Student: Which surface of the transcriptional regulator CtsR does this nanobody cover?

Target: MARLSDIIEEFIKEMFNNNSNNNVIFIKRNELADQFRCAPSQINYVLTTRFTYEKGYLIESKRGGGGHIAIKQLEKDCFNNREEVINESIGDTITYHNASALLDHLHESEIISKRECEIMKMAVNDRSLASSENRNKVRADILKGMIMIILS

Starting nanobody: QVKLEESGGGSVQAGGSLRLSCAASGHIRNIDAMGWFRQVPGKEREGVARIRAGDGRTWYADSVRDRFTISQDNAKNTVYLQMNSLKLEDTAIYYCTLELYVPALPGATRDVWGQGTQVTVSS

Predicted complex (target, then binder):
């Protein structure tokens, strides 16, 4: 007897097989729940139990994003390029709101101290960058550099 | 905080063998992989071998493939590097690494490095 969780898991895995040269798929939790006629919590259950880091997956959901979730399939069998990963994760520009949220998350994960978090927030806030013509780009560049050092 | 303690380095004649060990201690979580780098003074560090903690999948640099073997003991948070058929060019400082995944930055790791252990191969 195929359980609903197994069916949902297989569907998500097939999305990776059908996605040419891309290790990332995007799903909408509520849309998938409607498709399988289940509660969104059942989708969360599948994601948290079947698509774990130990099984080679990373899950990212946007706060307030209407159930949009990115699932990244880990494929590394060699050493990672940290600079490349950080550049892709932060992007070419970033708002202070998103930078601050990232720094808060690093602090909550015990990657940086409270003191380090406050210093980094000060370095990239709008007041510190007030004379920049392109604040969001400068913010992204500074944040990437800071995180490169933190993770090394 | 996490610490790595390397052992097993030393001097050996070409064609000989050495076994390196690296034990991780402290508050350890989010282990992605353990591995070994090496560095000849004046050159960049290069990856030697890596083992993914969750499934034991291994990777080796081409220069050491079939001569070096990486293994792990997850119960002891320890990684080993068996180095056979050693060559003069294997002389380097060998560094143990521990890669801890960072949930806030999917795909990124925070790396912890050992102090290094000297391996010297003589003719």
């Amino acid at each position: 007897m195929a359980r609903l969780s197994d069916i949902i898991e297989e569907f998500i895995k097939e999305m990776f097989n059908n996605n040419s040269n891309n290790n990332v798929i995007f799903i909408k939790r509520n849309e998938l729940a409607d498709q399988f006629r289940c509660a969104p919590s059942q989708i969360n259950y599948v994601l948290t139990t079947r698509f774990t880091y130990e099984k080679g997956y990373l899950i990212e959901s946007k706060r307030g994003g209407g159930g949009h979730i990115a699932i990244k399939q880990l494929e590394k069998d060699c050493f990672n390029n940290r600079e490349e990963v950080i550049n892709e994760s932060i992007g070419d520009t970033i708002t202070y709101h998103n930078a601050s949220a990232l720094l808060d998350h690093l602090h909550e994960s015990e990657i940086i101290s409270k003191r380090e978090c406050e210093i980094m927030k000060m370095a990239v806030n709008d007041r510190s960058l007030a004379s920049s013509e392109n604040r969001n780009k400068v913010r992204a560049d500074i944040l990437k550099g800071m995180i490169m050092i933190i993770l090394s | 905080q996490v610490k790595l303690e390397e052992s097993g380095g030393g001097s050996v004649q070409a064609g000989g063998s050495l076994r390196l060990s690296c034990a991780a201690s402290g508050h350890i979580r989010n282990i992605d992989a353990m591995g070994w780098f090496r560095q000849v003074p004046g050159k960049e560090r290069e990856g030697v071998a890596r083992i993914r903690a969750g499934d034991g999948r291994t990777w080796y640099a081409d220069s050491v493939r079939d001569r070096f073997t990486i293994s792990q003991d997850n119960a002891k948070n320890t990684v080993y590097l068996q180095m056979n058929s050693l060559k003069l060019e294997d002389t380097a400082i060998y560094y143990c690494t521990l890669e801890l995944y960072v949930p806030a930055l999917p795909g990124a790791t925070r790396d912890v490095w050992g102090q290094g252990t000297q391996v010297t191969v003589s003719s």

Tutor: Its CDR3 lies across a largely hydrophobic helical patch, including CtsR's L102, L106 and I147, with Y53 and R82 also in reach. CDR2 meets the target's K76–F79 loop. Numbering is sequential along each chain, with no antibody scheme. All structures and binding effects here are computed, and none has been tested experimentally.

Student: Each variant is compared with its parent, the best design so far. What about A104→P with R110→S in CDR3? The alanine sits against CtsR's H105 and L106, the arginine against its I111 and L151.

Tutor: The pair is predicted to weaken binding, and no reliable pose emerges. Proline may strain the loop, or serine may be too short to cover the hydrophobic residues.

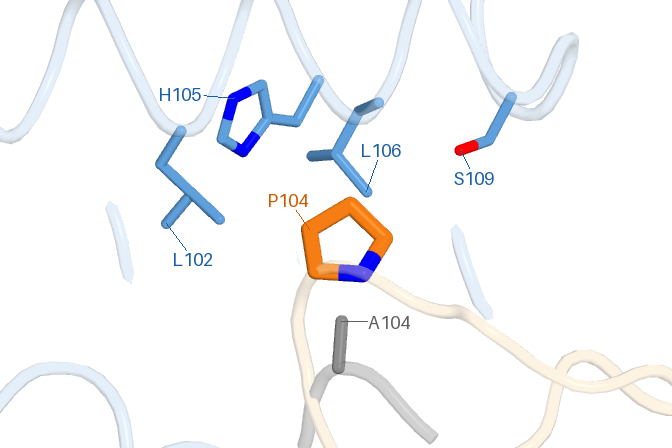
A104→P near CtsR's H105 and L106, with the old side chain gray, the new one orange and target residues blue. In every panel, a dashed line is a polar contact in that particular model; some don't hold up in repeat predictions, and the text doesn't count them.

Student: And T97→F with P106→N, also in CDR3? The threonine grazes target F79, and the proline rests on target L58.

Tutor: That is expected to be a much weaker binder, with uncertain placement. Asparagine gives up proline's rigidity and nonpolar surface, while phenylalanine might crowd its neighbors.

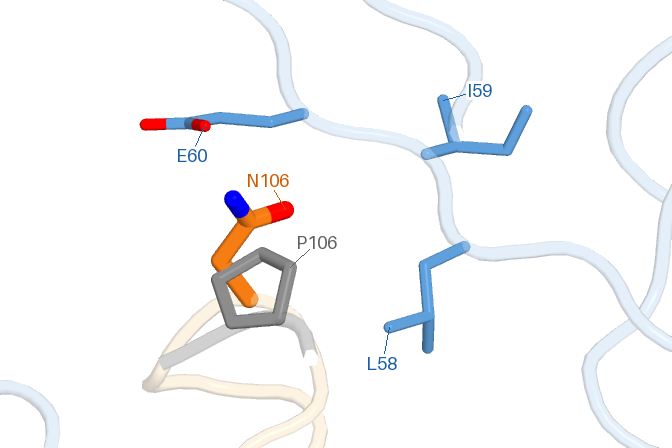
P106→N near CtsR's L58, overlaid on the parent's pose.

Student: What does G35→Q do alone? This CDR1 glycine only brushes CtsR's F79.

Tutor: It is predicted to destabilize the complex. The model cannot settle on a pose, but I suspect there is little room for a long side chain.

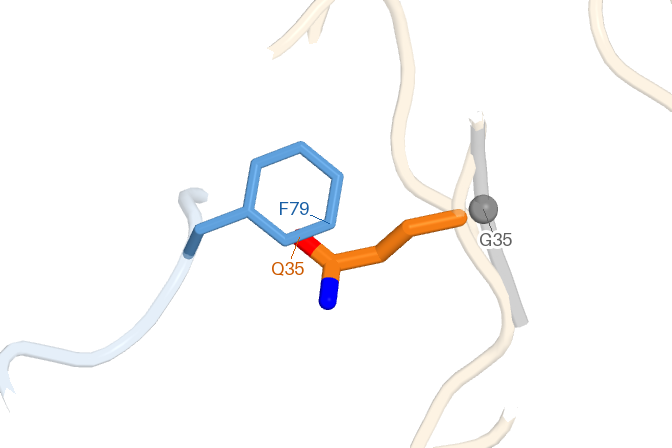
G35→Q near CtsR's F79, overlaid on the parent's pose.

Student: Take H27→Y in CDR1 with G107→A in CDR3. The histidine has no steady contact, and the glycine skims target L58, K72, N80 and V85.

Tutor: Together they are expected to hurt, leaving no dependable geometry. The loop may need glycine's flexibility, though this pair cannot separate the two effects.

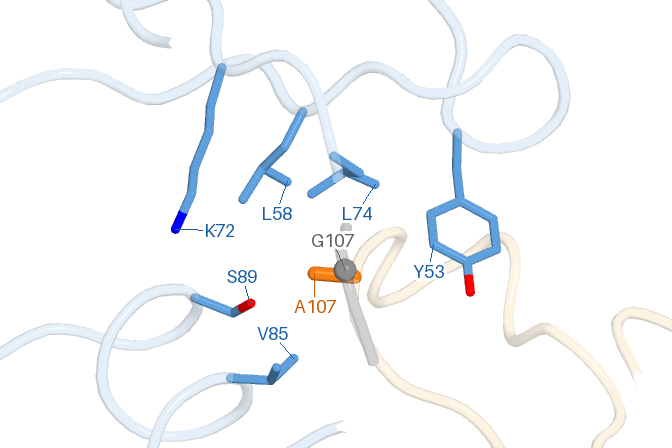
G107→A amid CtsR's L58, K72 and V85.

Student: Suppose that glycine takes G107→L, alongside Y101→N, where the CDR3 tyrosine leans on CtsR's Y53?

Tutor: Binding is predicted to weaken, and the arrangement is unresolved. Losing an aromatic contact could explain it, as could forcing leucine into a glycine's place.

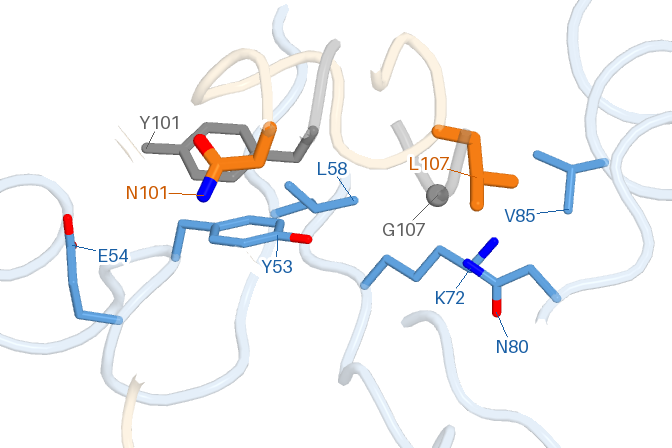
G107→L and Y101→N near CtsR's Y53, L58 and V85, overlaid on the parent's pose.

Student: In CDR2, how about A53→I with W59→L? The alanine has no lasting contact, while the tryptophan covers target D77, C78 and F79.

Tutor: This variant is predicted to strengthen binding and becomes the parent. L59 keeps all three contacts, and I53 still has no steady partner. Nanobody R52 gains a hydrogen bond to the backbone of target L74. Nanobody R50 loses its bond to target C78 and lies against target K76, despite their like charges. A smaller residue at 59 may let the loops resettle, but neither substitution is isolated.

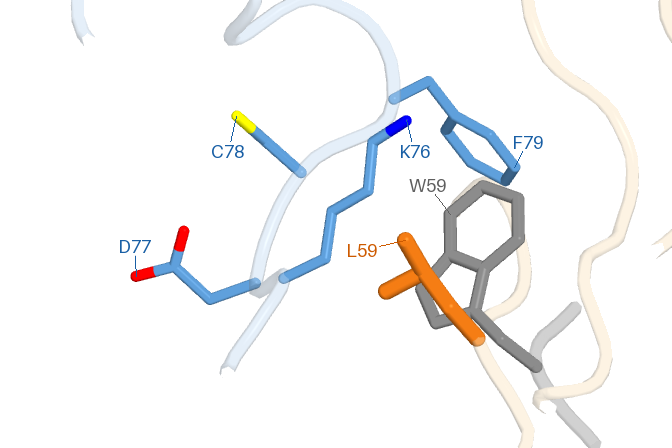
W59→L beside CtsR's K76–F79 loop.

Student: What of D55→G in CDR2 and V102→A in CDR3? The aspartate makes no regular contact, and the valine nestles against CtsR's I111 and L151.

Tutor: They are predicted to destabilize the complex greatly, with no trustworthy pose. Trimming valine plausibly leaves a hydrophobic gap, although the added glycine could also loosen CDR2.

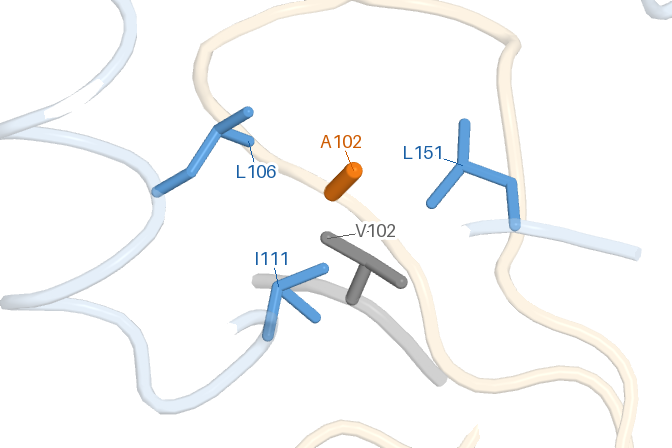
V102→A near CtsR's L106, I111 and L151.

Student: Consider L59→Y with Y101→M, replacing the residues on the target's D77–F79 stretch and on its Y53.

Tutor: The result is expected to be a weaker binder. The pose shifts, Y59 lies on target E75 and C78, and M101 finds no steady partner. Nanobody P106 also leaves target L58. Disturbing two packing sites probably accounts for it.

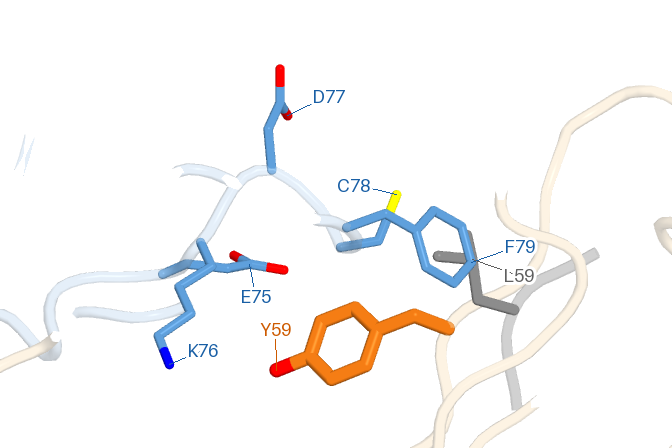
L59→Y beside CtsR's E75–F79 loop.

Student: And L59→E at that same loop, with A108→R, where the CDR3 alanine lightly touches target V85 and L151?

Tutor: Expect these to hurt badly; the model gives no convincing placement. Glutamate could be repelled by target D77, and arginine brings bulk and charge to nonpolar neighbors.

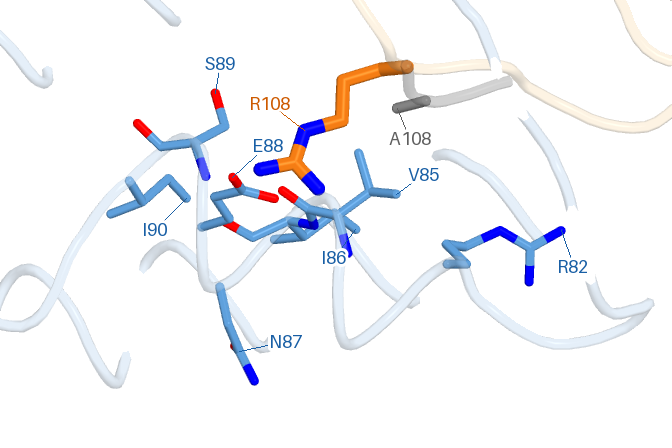
A108→R near CtsR's R82 and V85, overlaid on the parent's pose.

Student: How do G54→S in CDR2 and R110→P in CDR3 fare? The glycine just reaches CtsR's E54, and the arginine lies along its I111.

Tutor: They are predicted to weaken binding sharply, leaving the pose in doubt. Proline removes a long side chain and constrains the backbone, while serine might disturb a CDR2 turn.

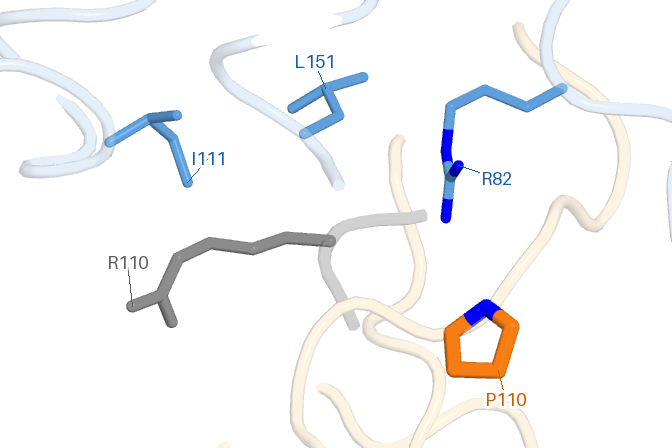
R110→P near CtsR's I111 and L151, overlaid on the parent's pose.

Student: What about L59→I alone, where leucine meets target D77, C78 and F79?

Tutor: Predicted binding is essentially unchanged, so the parent keeps leucine. Isoleucine makes the same contacts, suggesting that either branched shape fits.

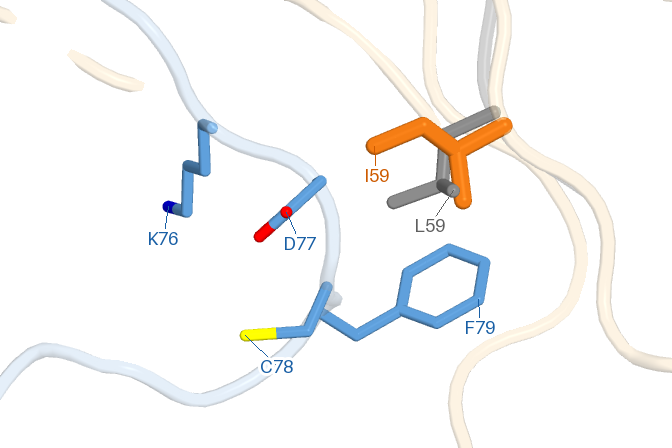
L59→I against CtsR's D77, C78 and F79.

Student: Then R50→W? This CDR2 arginine touches CtsR's F79 and its similarly charged K76.

Tutor: It is expected to make little difference and is not kept. Tryptophan contacts both residues, and nanobody L59 now reaches target K76. Removing the like charge brings no net gain, so packing may matter more here.

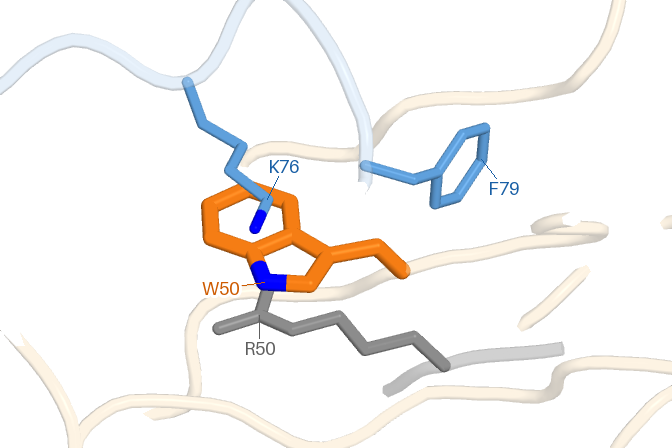
R50→W beside CtsR's K76 and F79.

Student: In CDR3, D111 forms a salt bridge with target R82 and a backbone hydrogen bond with target L151. What does D111→T do?

Tutor: It is predicted to stabilize the complex, and it carries forward. Threonine hydrogen-bonds to target R82 and keeps the backbone bond. As the pose shifts, nanobody E99 takes up a salt bridge with that arginine. Nanobody R50 regains its bond to target C78 and escapes the like-charge pairing, though framework F37 leaves target F79. The gain may come from giving the target's arginine two complementary partners.

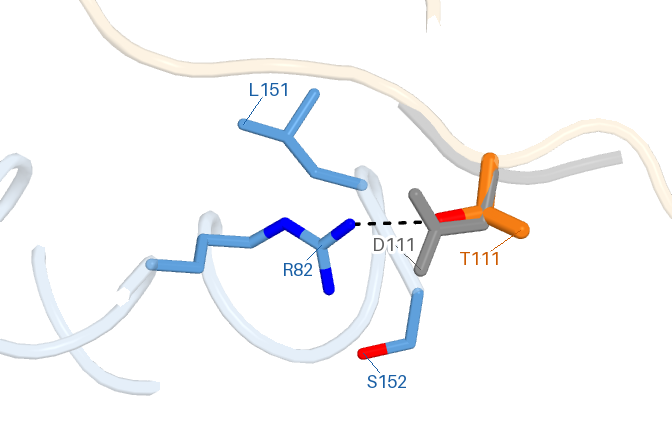
D111→T near CtsR's R82 and L151.

Student: Suppose T111→Q replaces that threonine, together with T109→W? In CDR3, T109 hydrogen-bonds to target K76 and, through its backbone, to target R82.

Tutor: This is expected to be a far weaker binder, and it docks differently. W109 lies on target K72 and L74 and bonds to N80 through its backbone. Q111 meets target L74 and the backbone of E75. The larger side chains probably cannot fit the earlier hydrogen-bond network.

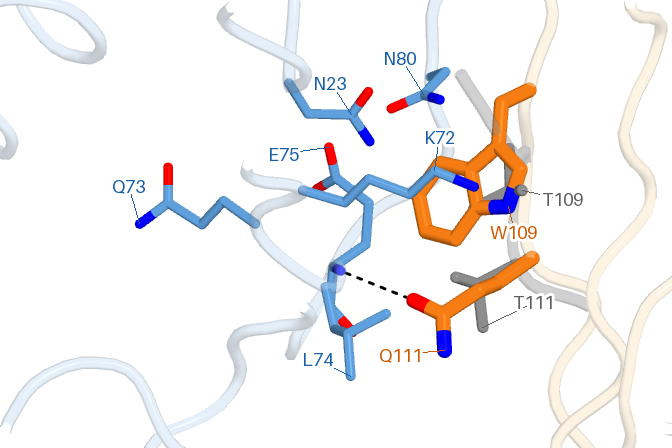
T109→W and T111→Q near CtsR's K72, L74 and E75, with the parent overlaid on the new pose.

Student: What happens with H27→Y and R110→K? The CDR1 histidine still lacks a steady contact, and the CDR3 arginine rests on CtsR's I111 and L151.

Tutor: The combination is expected to help and becomes the parent. K110 hydrogen-bonds to the backbone of target I111 while staying on L151, and Y27 grazes target E110. In the shifted pose, nanobody R29 forms a salt bridge with that glutamate, and nanobody Y101 and P103 reach target L58 and S109, respectively. Lysine's new bond is a plausible cause, but tyrosine may contribute.

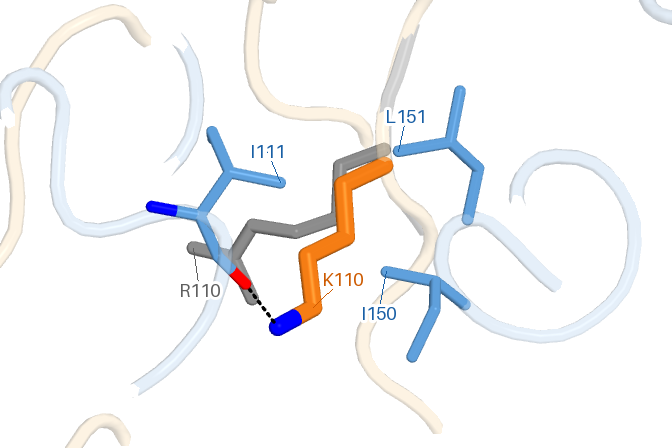
R110→K beside CtsR's I111, I150 and L151.

Student: Take V102→N with K110→M. Both CDR3 residues contact target I111 and L151.

Tutor: Binding is predicted to weaken severely. The nanobody adopts another pose, with N102 hardly reaching target V85 and M110 against target R82. Asparagine likely suits the hydrophobic patch poorly, and methionine cannot supply lysine's hydrogen bond.

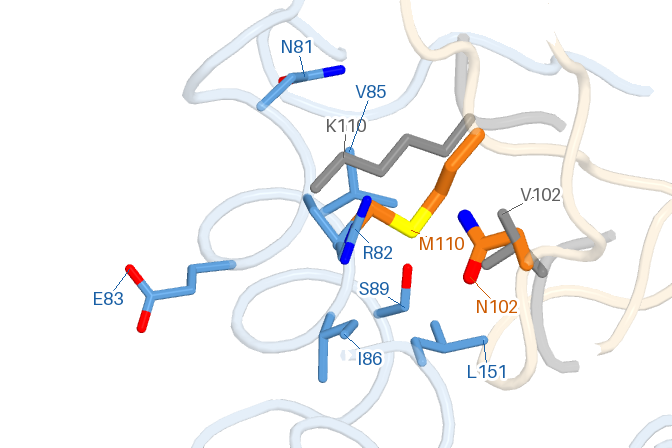
K110→M and V102→N near CtsR's R82, V85 and L151, with the parent overlaid on the new pose.

Student: And G107→S alone? That CDR3 glycine now skims CtsR's L58 and V85.

Tutor: The complex is predicted to be destabilized. The pose moves, bringing nanobody S107 and P106 against target K55, while R29 loses its salt bridge and Y101 leaves target L58. Alanine and leucine also appeared in weaker-ranked pairs, so I infer that the loop favors glycine's small size or backbone freedom.

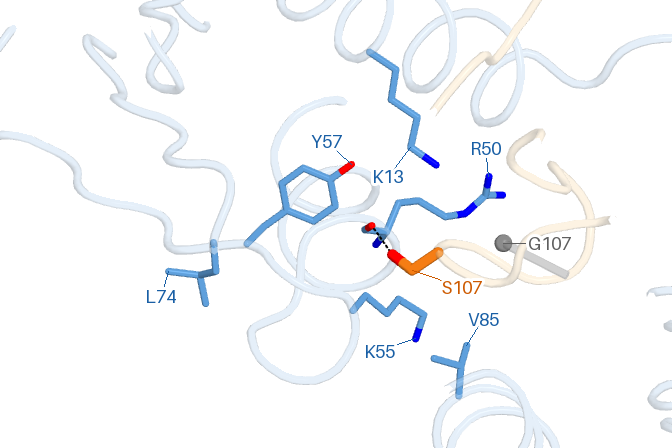
G107→S near CtsR's K55, L74 and V85.

Student: What about Y101→F with K110→R in CDR3? The tyrosine lies on target Y53 and L58, and the lysine bonds to target I111 and touches L151.

Tutor: These are expected to hurt. In a shifted pose, F101 only brushes target Y53 and L74, and R110 keeps target L151 without the hydrogen bond. Nanobody R29 loses its salt bridge, P103 leaves target S109, and framework W113 loses its bond to target S152. Either the missing hydroxyl or the bulkier charged group could be responsible.

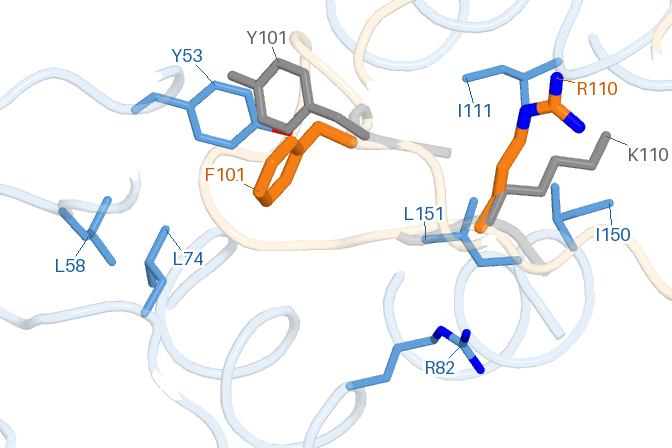
Y101→F and K110→R near CtsR's Y53, L58, I111 and L151.

Student: Which design comes out best overall?

Tutor: The one carrying H27→Y, A53→I, W59→L, R110→K and D111→T. It is expected to be a much stronger binder than the starting nanobody, though its modeled interface is only moderately certain.

Final nanobody: QVKLEESGGGSVQAGGSLRLSCAASGYIRNIDAMGWFRQVPGKEREGVARIRIGDGRTLYADSVRDRFTISQDNAKNTVYLQMNSLKLEDTAIYYCTLELYVPALPGATKTVWGQGTQVTVSS

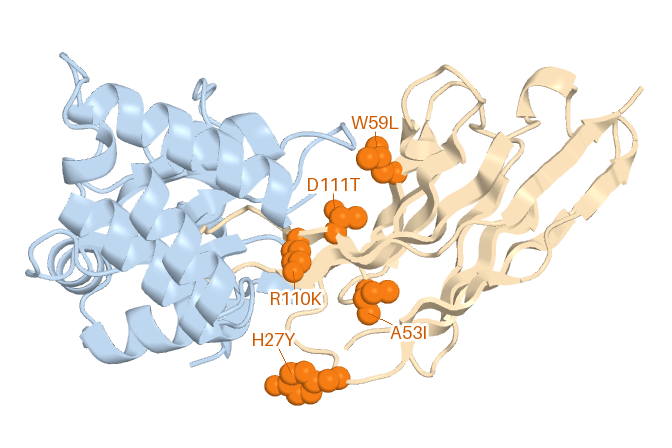
The final complex, with CtsR pale blue, the nanobody pale orange and side chains that differ from the start as orange spheres.

Student: So what does this target want from a binder?

Tutor: The predictions favor nonpolar CDR3 side chains on its helical patch: nanobody V102 on target I111 and L151, A104 on H105 and L106, and L105 on L102 and I147. They favor tyrosine at nanobody 101 against target Y53 and L58, and glycine at 107.

Around that core, the preferred design uses nanobody K110 to bond to the backbone of target I111, T111 and E99 to engage target R82, and R29 to pair with target E110. At the target's D77–F79 loop, leucine or isoleucine suits nanobody 59, while position 50 tolerates arginine or tryptophan.

The models discourage adding a side chain at nanobody 35 or 107. With less certainty, because the substitutions came in pairs, they also argue against a smaller or polar residue at 102, replacing tyrosine at 101, acid at 59, proline at 104 or 110, and bulk at 108, 109 or 111.